# Side-chain changes in a minibinder against a Citrobacter Rap1a domain protein

The starting design is an 85-residue helical minibinder that rests its second and third helices against a largely helical face of a Rap1a immunity protein domain-containing protein from Citrobacter. All structures and binding outcomes described here come from computation, not from experiment.

Target sequence: MNTIAKLILTFSLYIPLVSHAENTEEFNGDYLLNGYELYEKDHNAIYQLPASAAFSGYVRGIVTVLSAEKDICISDPFDINQAFDVVGSLLKTNPQERNNLPAVIVAEALVEKYPCSPNGPSQRN

Starting design: MSEREVAERLLERFGIELSEAKRQVVLERTLDILAMIERGEDYKAYLQGFFGFLRFLFIREGKPEEFEEFKRELLEIVEEYARRQ

The predicted pose of the binder on its target:
Amino acid sequence: MNTIAKLILTFSLYIPLVSHAENTEEFNGDYLLNGYELYEKDHNAIYQLPASAAFSGYVRGIVTVLSAEKDICISDPFDINQAFDVVGSLLKTNPQERNNLPAVIVAEALVEKYPCSPNGPSQRN
Amino acid sequence: MSEREVAERLLERFGIELSEAKRQVVLERTLDILAMIERGEDYKAYLQGFFGFLRFLFIREGKPEEFEEFKRELLEIVEEYARRQ
């Protein structure tokens, strides 16, 4: 094992250790959670505060696309606030999920709640 | 009229393919922002929501690293439109 091979291995380990904790403007799971928590305290936050608007717009847009493309199935009447709560609850109760990509977090929550299978988890209550 | 299509055209330049559903969201959000600007409303929060959705499109297309340049270009266009109002 030469010096170049050791540098490659060290570099690979270093990349996962790079932290983004200092920048709350980075669009990650913590950003999503913050936006949800602002909405949870005051539902008007989605119209007034950038972080909350980002959260709500992200979730609403993904619901629209996934539903139209049959990746999730929503029924009438649909309450978008329920989708906000499903995503927010996942983030609040699963700190490890905050490390996933935002798209994965939201899609995972939405597929769990709104499966297109008649035997899926959306039948829980 | 070209303002209505600016986000869609920019997405095409970055190689993002738009299904009808994706195009509808992009158009709807673009029109909402333009209307807020024309009414003198604070559009910044809404625009951040739109950027969140647009980042999802880049991730879904396998191009997450290209989003920041796209965002900068779109923001400049939106801010220029706001200055003209």

On the binder's helix 3, A45 lies against target P50, F53 covers target G61 and V65, F56 meets target Y58, I62 and A103, and R60 forms salt bridges with target E69 and D71. On helix 2, K22 and V25 rest on target V65 and T64, respectively, while R29 sits near the like charge of the target's own R60. Binder S19, in a loop, hydrogen-bonds to target E69. Each round modifies the best design so far and is compared with it.

## Round 1: A21W and G49L

A21W and G49L in the binder are expected to lower affinity sharply. Originally, A21 on helix 2 grazes target V65 and A68, and G49 on helix 3 lies just over target A53, A54, G57 and Y58. The variant cannot be placed reliably. Small residues let helices approach closely, so either larger side chain may hold the proteins apart.

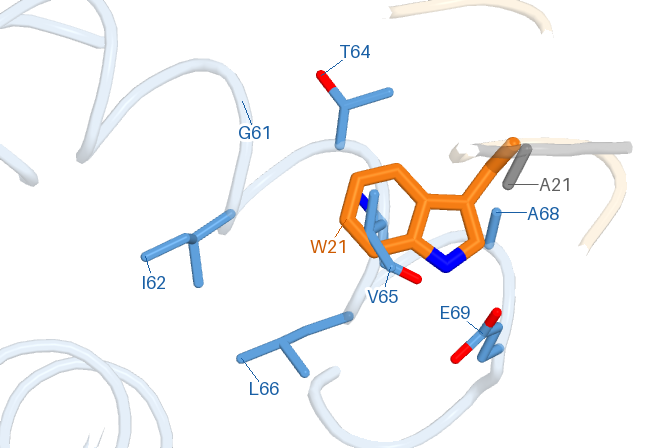
A21W overlaid on the earlier pose near target T64, V65 and A68, with the old side chain gray, the new one orange and target residues blue. Each close-up shows one of several predicted models, with close polar atoms joined by dashes; only those that persist from model to model count as bonds in the text.

## Round 2: M36L, Y46A, Q48K and R60Y

According to the structural model, M36L, Y46A, Q48K and R60Y together increase binding. On helix 3, Q48 only brushes target Y31, P50 and A54, whereas K48 lies against target E25, F27 and Y31, forming a salt bridge with E25 and a hydrogen bond to its backbone. Binder Y60 gives up the arginine's salt bridges but rests on target E69 and hydrogen-bonds to D71. Y46A removes a faint contact with target A53, and position 36 has no lasting partner before or after.

The pose shifts, and binder F53 gains contact with target Y58. Fuller packing along helix 3 may explain the gain, although no single change can be credited. All four are carried forward.

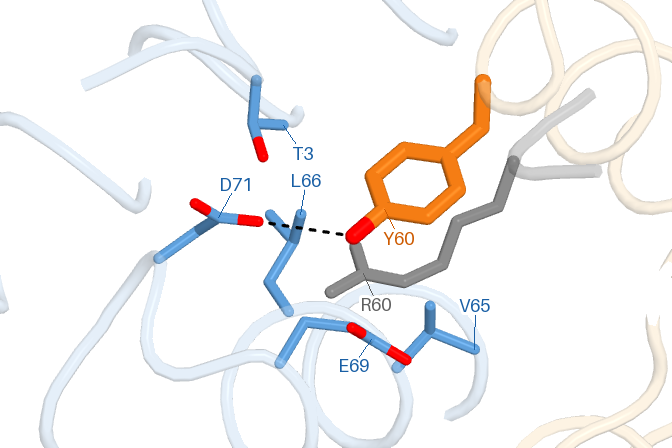
R60Y beside target L66, E69 and D71.

## Round 3: A21E, G49W, P64Q and E65L

For the variant with A21E, G49W, P64Q and E65L, the predicted strength of binding shrinks greatly. Beforehand, binder A21 skims target T64 and A68, and G49 skims target F27, A54 and Y58. On helix 4, P64 rests on target Y14 and E65 grazes L17. No dependable pose remains. Tryptophan in the space of a glycine is a plausible cause, but the other changes may contribute.

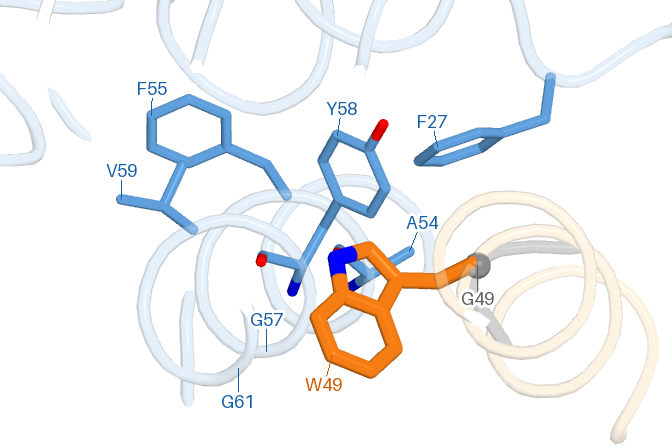
G49W overlaid on the earlier pose near target F27, A54, G57 and Y58.

## Round 4: L11A and F67Y

According to the prediction, the L11A and F67Y variant binds far worse than the best design so far. Neither L11 on helix 1 nor F67 on helix 4 touches the target consistently, so contacts do not explain why the placement becomes uncertain. Shortening a leucine or adding a hydroxyl could disturb the binder's own core.

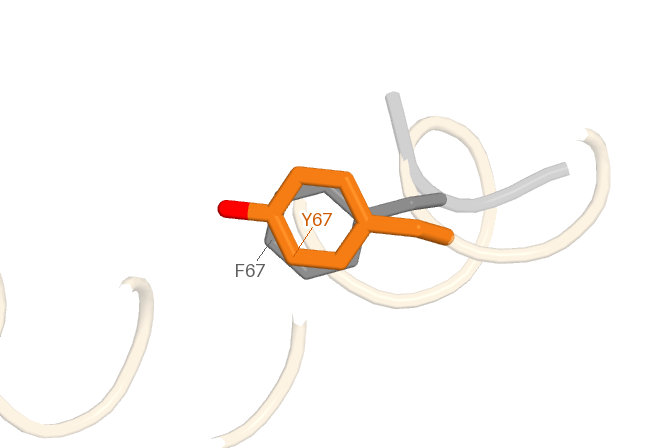
F67Y overlaid on the earlier pose, with no target residue close enough to draw.

## Round 5: F53Q and E65D

F53Q and E65D probably leave the modelled binder holding the target much less tightly. Binder F53 spans target Y58, G61, I62 and V65, while E65 hardly reaches target L17. The variant has no trustworthy pose. Because target G61 lacks a side chain, it offers a shallow floor for a flat ring, which polar, flexible glutamine would presumably cover poorly.

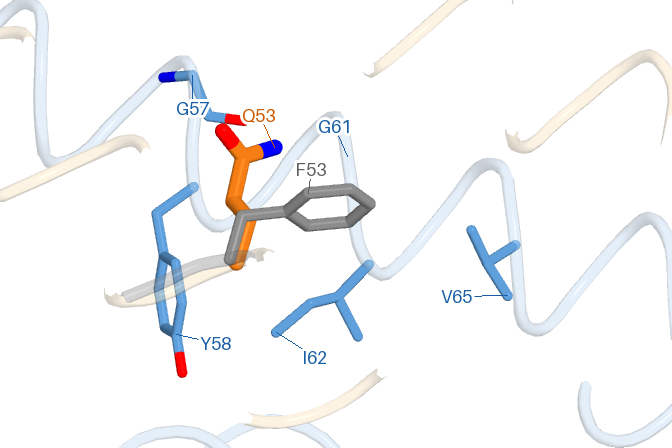
F53Q overlaid on the earlier pose near target Y58, G61, I62 and V65.

## Round 6: F53N and F56I

Predicted affinity following F53N and F56I turns out far lower. These binder rings, a helical turn apart, share target I62 and V65, and F56 extends to L66 and A103. Without them the model finds no convincing arrangement. Asparagine is small and polar, and isoleucine has less reach than phenylalanine, so the hydrophobic patch is likely left poorly covered.

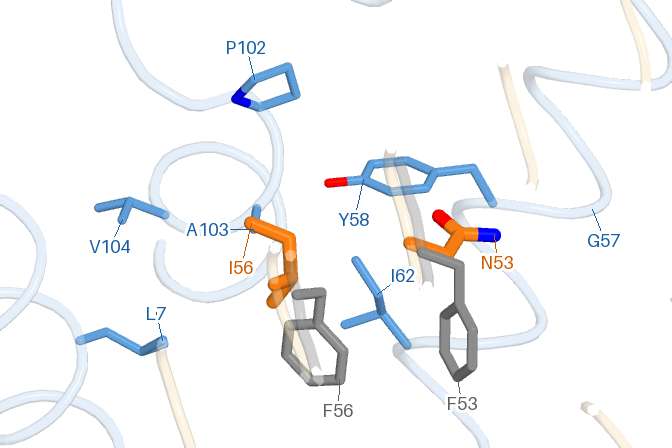
F53N and F56I overlaid on the earlier pose near target Y58, I62 and A103.

## Round 7: R29H and A45L

R29H and A45L are expected to weaken binding greatly. Binder R29 lies against target G57 and hydrogen-bonds to its backbone, and A45 sits on target P50. The variant's position is unresolved. Histidine may be too short to keep the hydrogen bond, and leucine may be too large to fit against the proline.

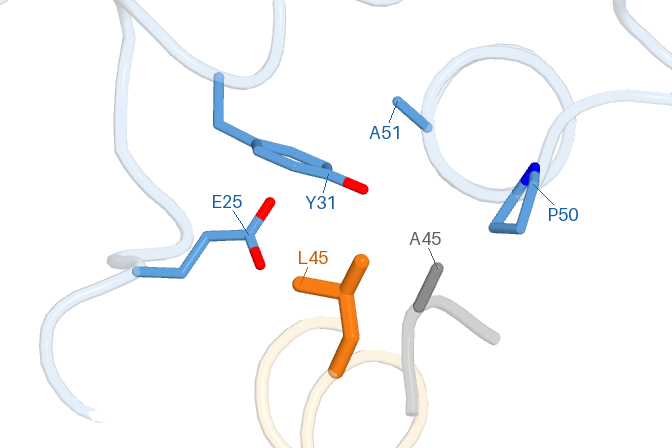
A45L beside target Y31, P50 and A51.

## Round 8: L27E and T30S

In the structural model, L27E and T30S increase binding by a large margin. Both lie on the binder's helix 2, and neither holds a target contact before or after, so the interface offers no direct explanation. These more polar residues might suit the binder's surface or alter how its helices settle. Both are carried forward.

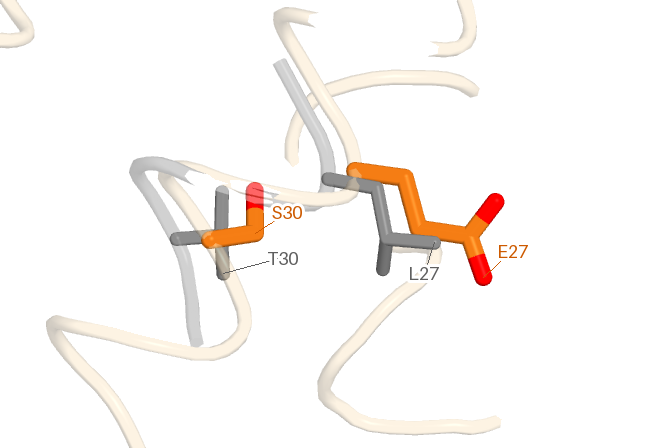
L27E and T30S, with no target residue near enough to draw.

## Round 9: G49M and Y60I

With G49M and Y60I, the computed strength of binding falls steeply. Binder G49 lightly meets target F27, A54 and Y58, while Y60 lies against target L66, E69 and D71 and hydrogen-bonds to D71. No reliable pose follows. Methionine may crowd the close approach, and isoleucine, unlike arginine or tyrosine, has no polar group for the target's acids.

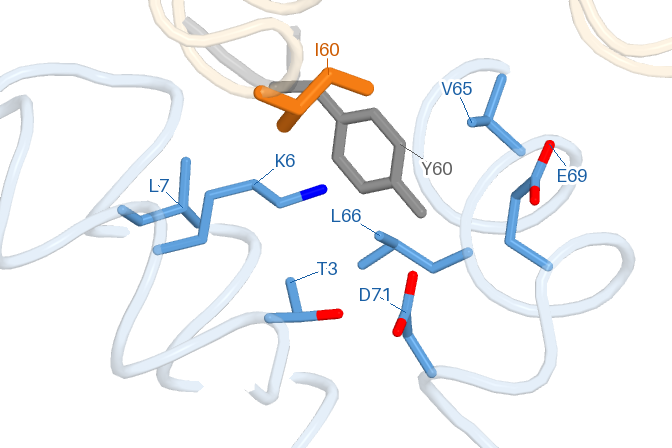
Y60I overlaid on the earlier pose near target L66, E69 and D71.

## Round 10: K48L and G62K

The K48L and G62K variant is predicted to bind better than the best design so far. Binder K48 touches target F27 and Y31 and hydrogen-bonds to the E25 backbone, whereas L48 keeps only Y31. A compact hydrophobic group may suit that ring well enough to offset the lost bond. Loop position 62 has no steady partner as either residue, but an indirect contribution is possible. Both changes are carried forward.

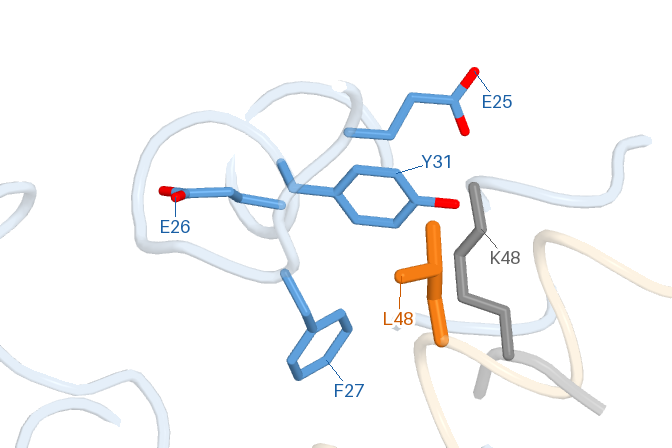
K48L beside target E25, F27 and Y31.

## Round 11: L36E and L48E

L36E and L48E probably leave the binder much more weakly attached in the model. Binder position 48 loses its contact with target Y31 and puts a negative charge near target E26, suggesting repulsion by this acidic loop. Position 36 stays out of contact, although a charge there could affect the binder's fold.

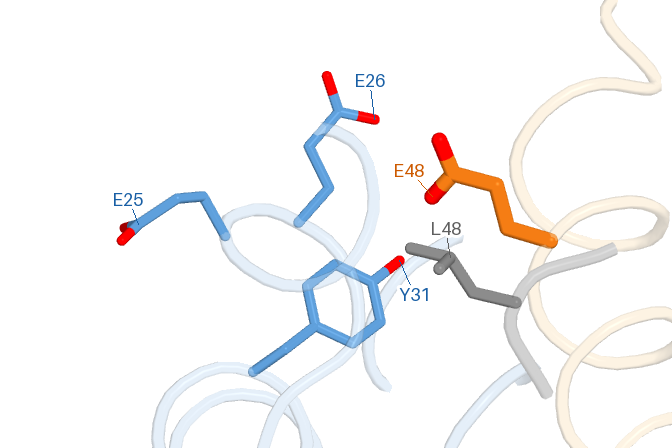
L48E beside target E25, E26 and Y31.

## Round 12: F53L and I59V

Computed affinity after F53L and I59V is far lower. Binder L53 retains target Y58 but loses G61, I62 and V65. Nearby on helix 3, I59 grazes target L101 and A103, whereas V59 meets target T10 and F11. The lost coverage suggests that position 53 needs the breadth of a ring as well as hydrophobicity.

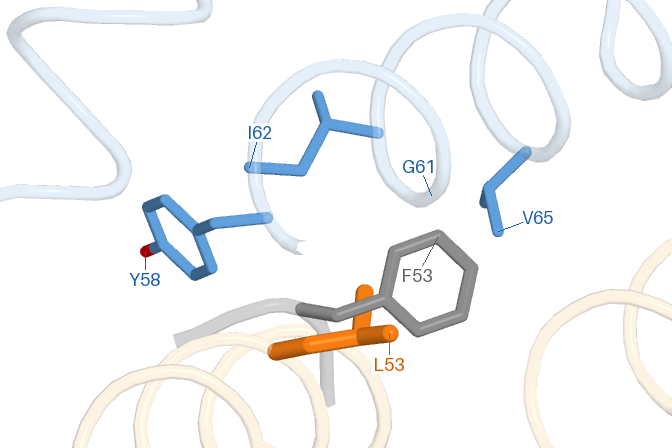
F53L beside target Y58, G61, I62 and V65.

## Round 13: A45L and K71Y

A45L and K71Y in the binder are expected to reduce affinity severely. A45 rests on target P50, K71 on helix 4 has no regular partner, and the variant cannot be positioned with confidence. A45L gives the same outcome with a different companion in round 7, which points toward crowding at P50 without proving it.

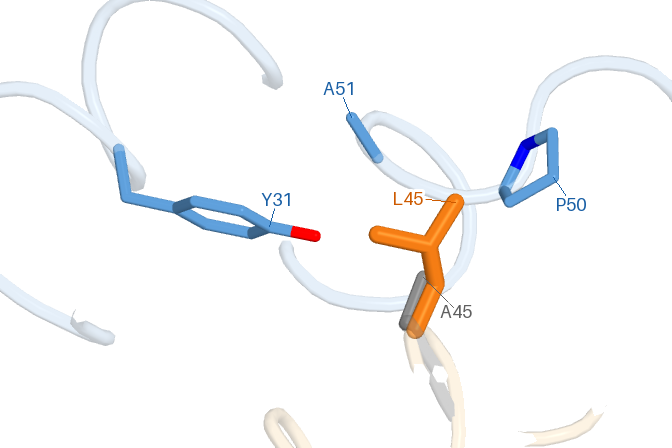
A45L overlaid on the earlier pose near target Y31, P50 and A51.

## Round 14: A45S and L48N

According to the model, A45S and L48N decrease binding greatly. Binder S45 replaces the alanine's packing with hydrogen bonds to target Y31 and the P50 backbone. N48 leaves Y31 and only skims target E25 and F27. Polar groups must shed water to form such bonds, so these may not repay the lost nonpolar contact.

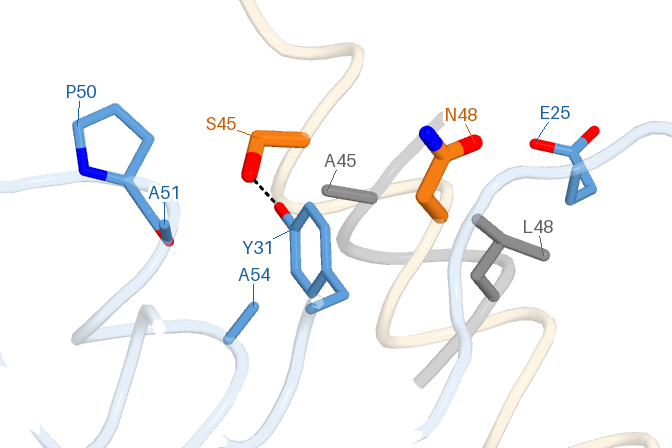
A45S and L48N beside target E25, Y31 and P50.

## Round 15: K22Y and L48F

For the K22Y and L48F variant, predicted binding strength drops sharply. Binder Y22 keeps target V65 and adds T64, but loses the lysine's salt bridge with E69. F48 meets target P50 instead of Y31.

The pose shifts. Binder A45 and R55 gain contacts with target Q48 and F27, respectively, but binder V25 loses target G61, F53 loses Y58 and I62, and R29 approaches the like-charged target R60. The new rings seem to win peripheral contacts at the expense of central ones.

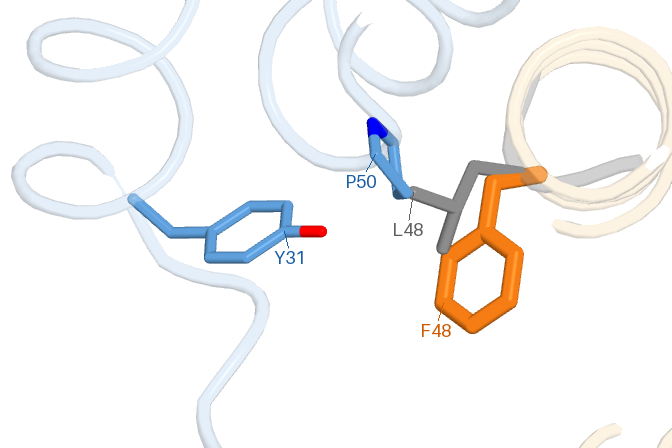
L48F near target Y31 and P50, with the old binder overlaid on the new pose.

## Round 16: K44I and F56K

The prediction has the K44I and F56K variant binding far worse than the best design so far. On helix 3, K44 forms a salt bridge with target E25, and F56 covers target I62, V65, L66 and A103. No credible pose survives. The pair removes a charge from an acidic partner and brings one to a hydrophobic patch, and either could be costly.

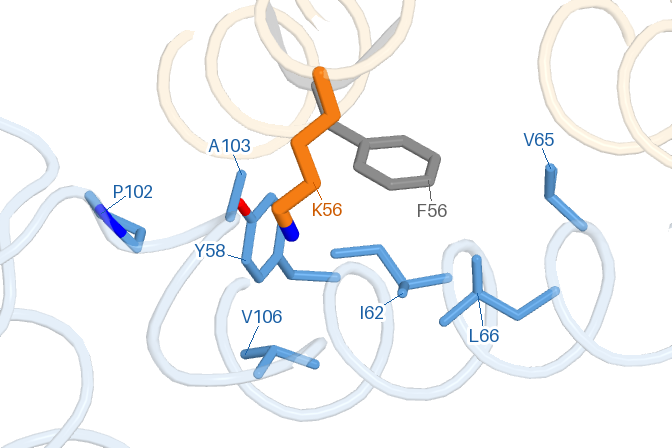
F56K overlaid on the earlier pose near target I62, V65, L66 and A103.

## Round 17: A21T, K22M, G49F and R55V

A21T, K22M, G49F and R55V probably loosen the modelled complex greatly. Binder K22 rests on target V65 and pairs with E69, while A21 grazes target T64 and A68, G49 grazes F27, A54 and Y58, and R55 grazes L101. The variant has no settled placement. Methionine cannot keep the salt bridge, and phenylalanine may again overfill position 49.

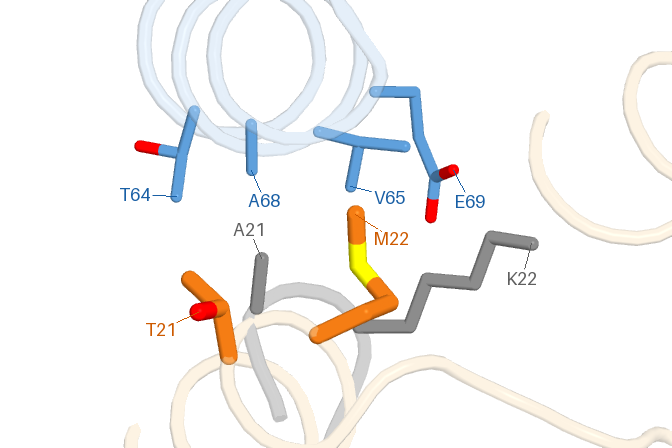
K22M and A21T overlaid on the earlier pose near target T64, V65, A68 and E69.

## The resulting design and what the target favors

The best design overall comes from round 10 and differs from the start by L27E, T30S, M36L, Y46A, Q48L, R60Y and G62K. It is predicted to bind far better than the start, with a confidently modelled interface.

Final design: MSEREVAERLLERFGIELSEAKRQVVEERSLDILALIERGEDYKAALLGFFGFLRFLFIYEKKPEEFEEFKRELLEIVEEYARRQ

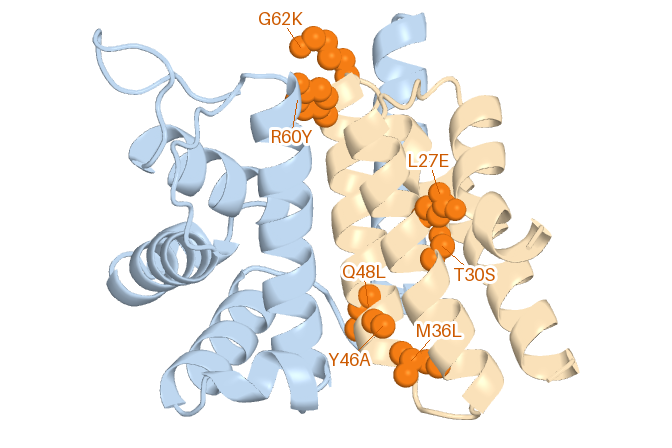
The whole final complex, with the target pale blue, the binder pale orange and side chains that differ from the start as orange spheres.

Because every round combines changes, preferences at single positions are inferences. The predictions favor an aromatic center, with binder F53 and F56 covering target Y58, G61, I62, V65, L66 and A103. At one end of helix 3, they favor tyrosine at 60, which packs and hydrogen-bonds to target D71. At the other, they favor alanine at 45 against target P50 and leucine at 48 against Y31.

Around this center, the favored design pairs binder K22 and S19 with target E69 and K44 with target E25, while V25 covers target G61 and T64 and R29 reaches the G57 backbone. Away from the interface, the predictions favor E27 with S30, for reasons the contacts do not show.

They disfavor variants that enlarge binder G49, A21 or A45, replace either central phenylalanine, remove the paired lysines, or put an acid, a short polar group or a bulky ring at position 48.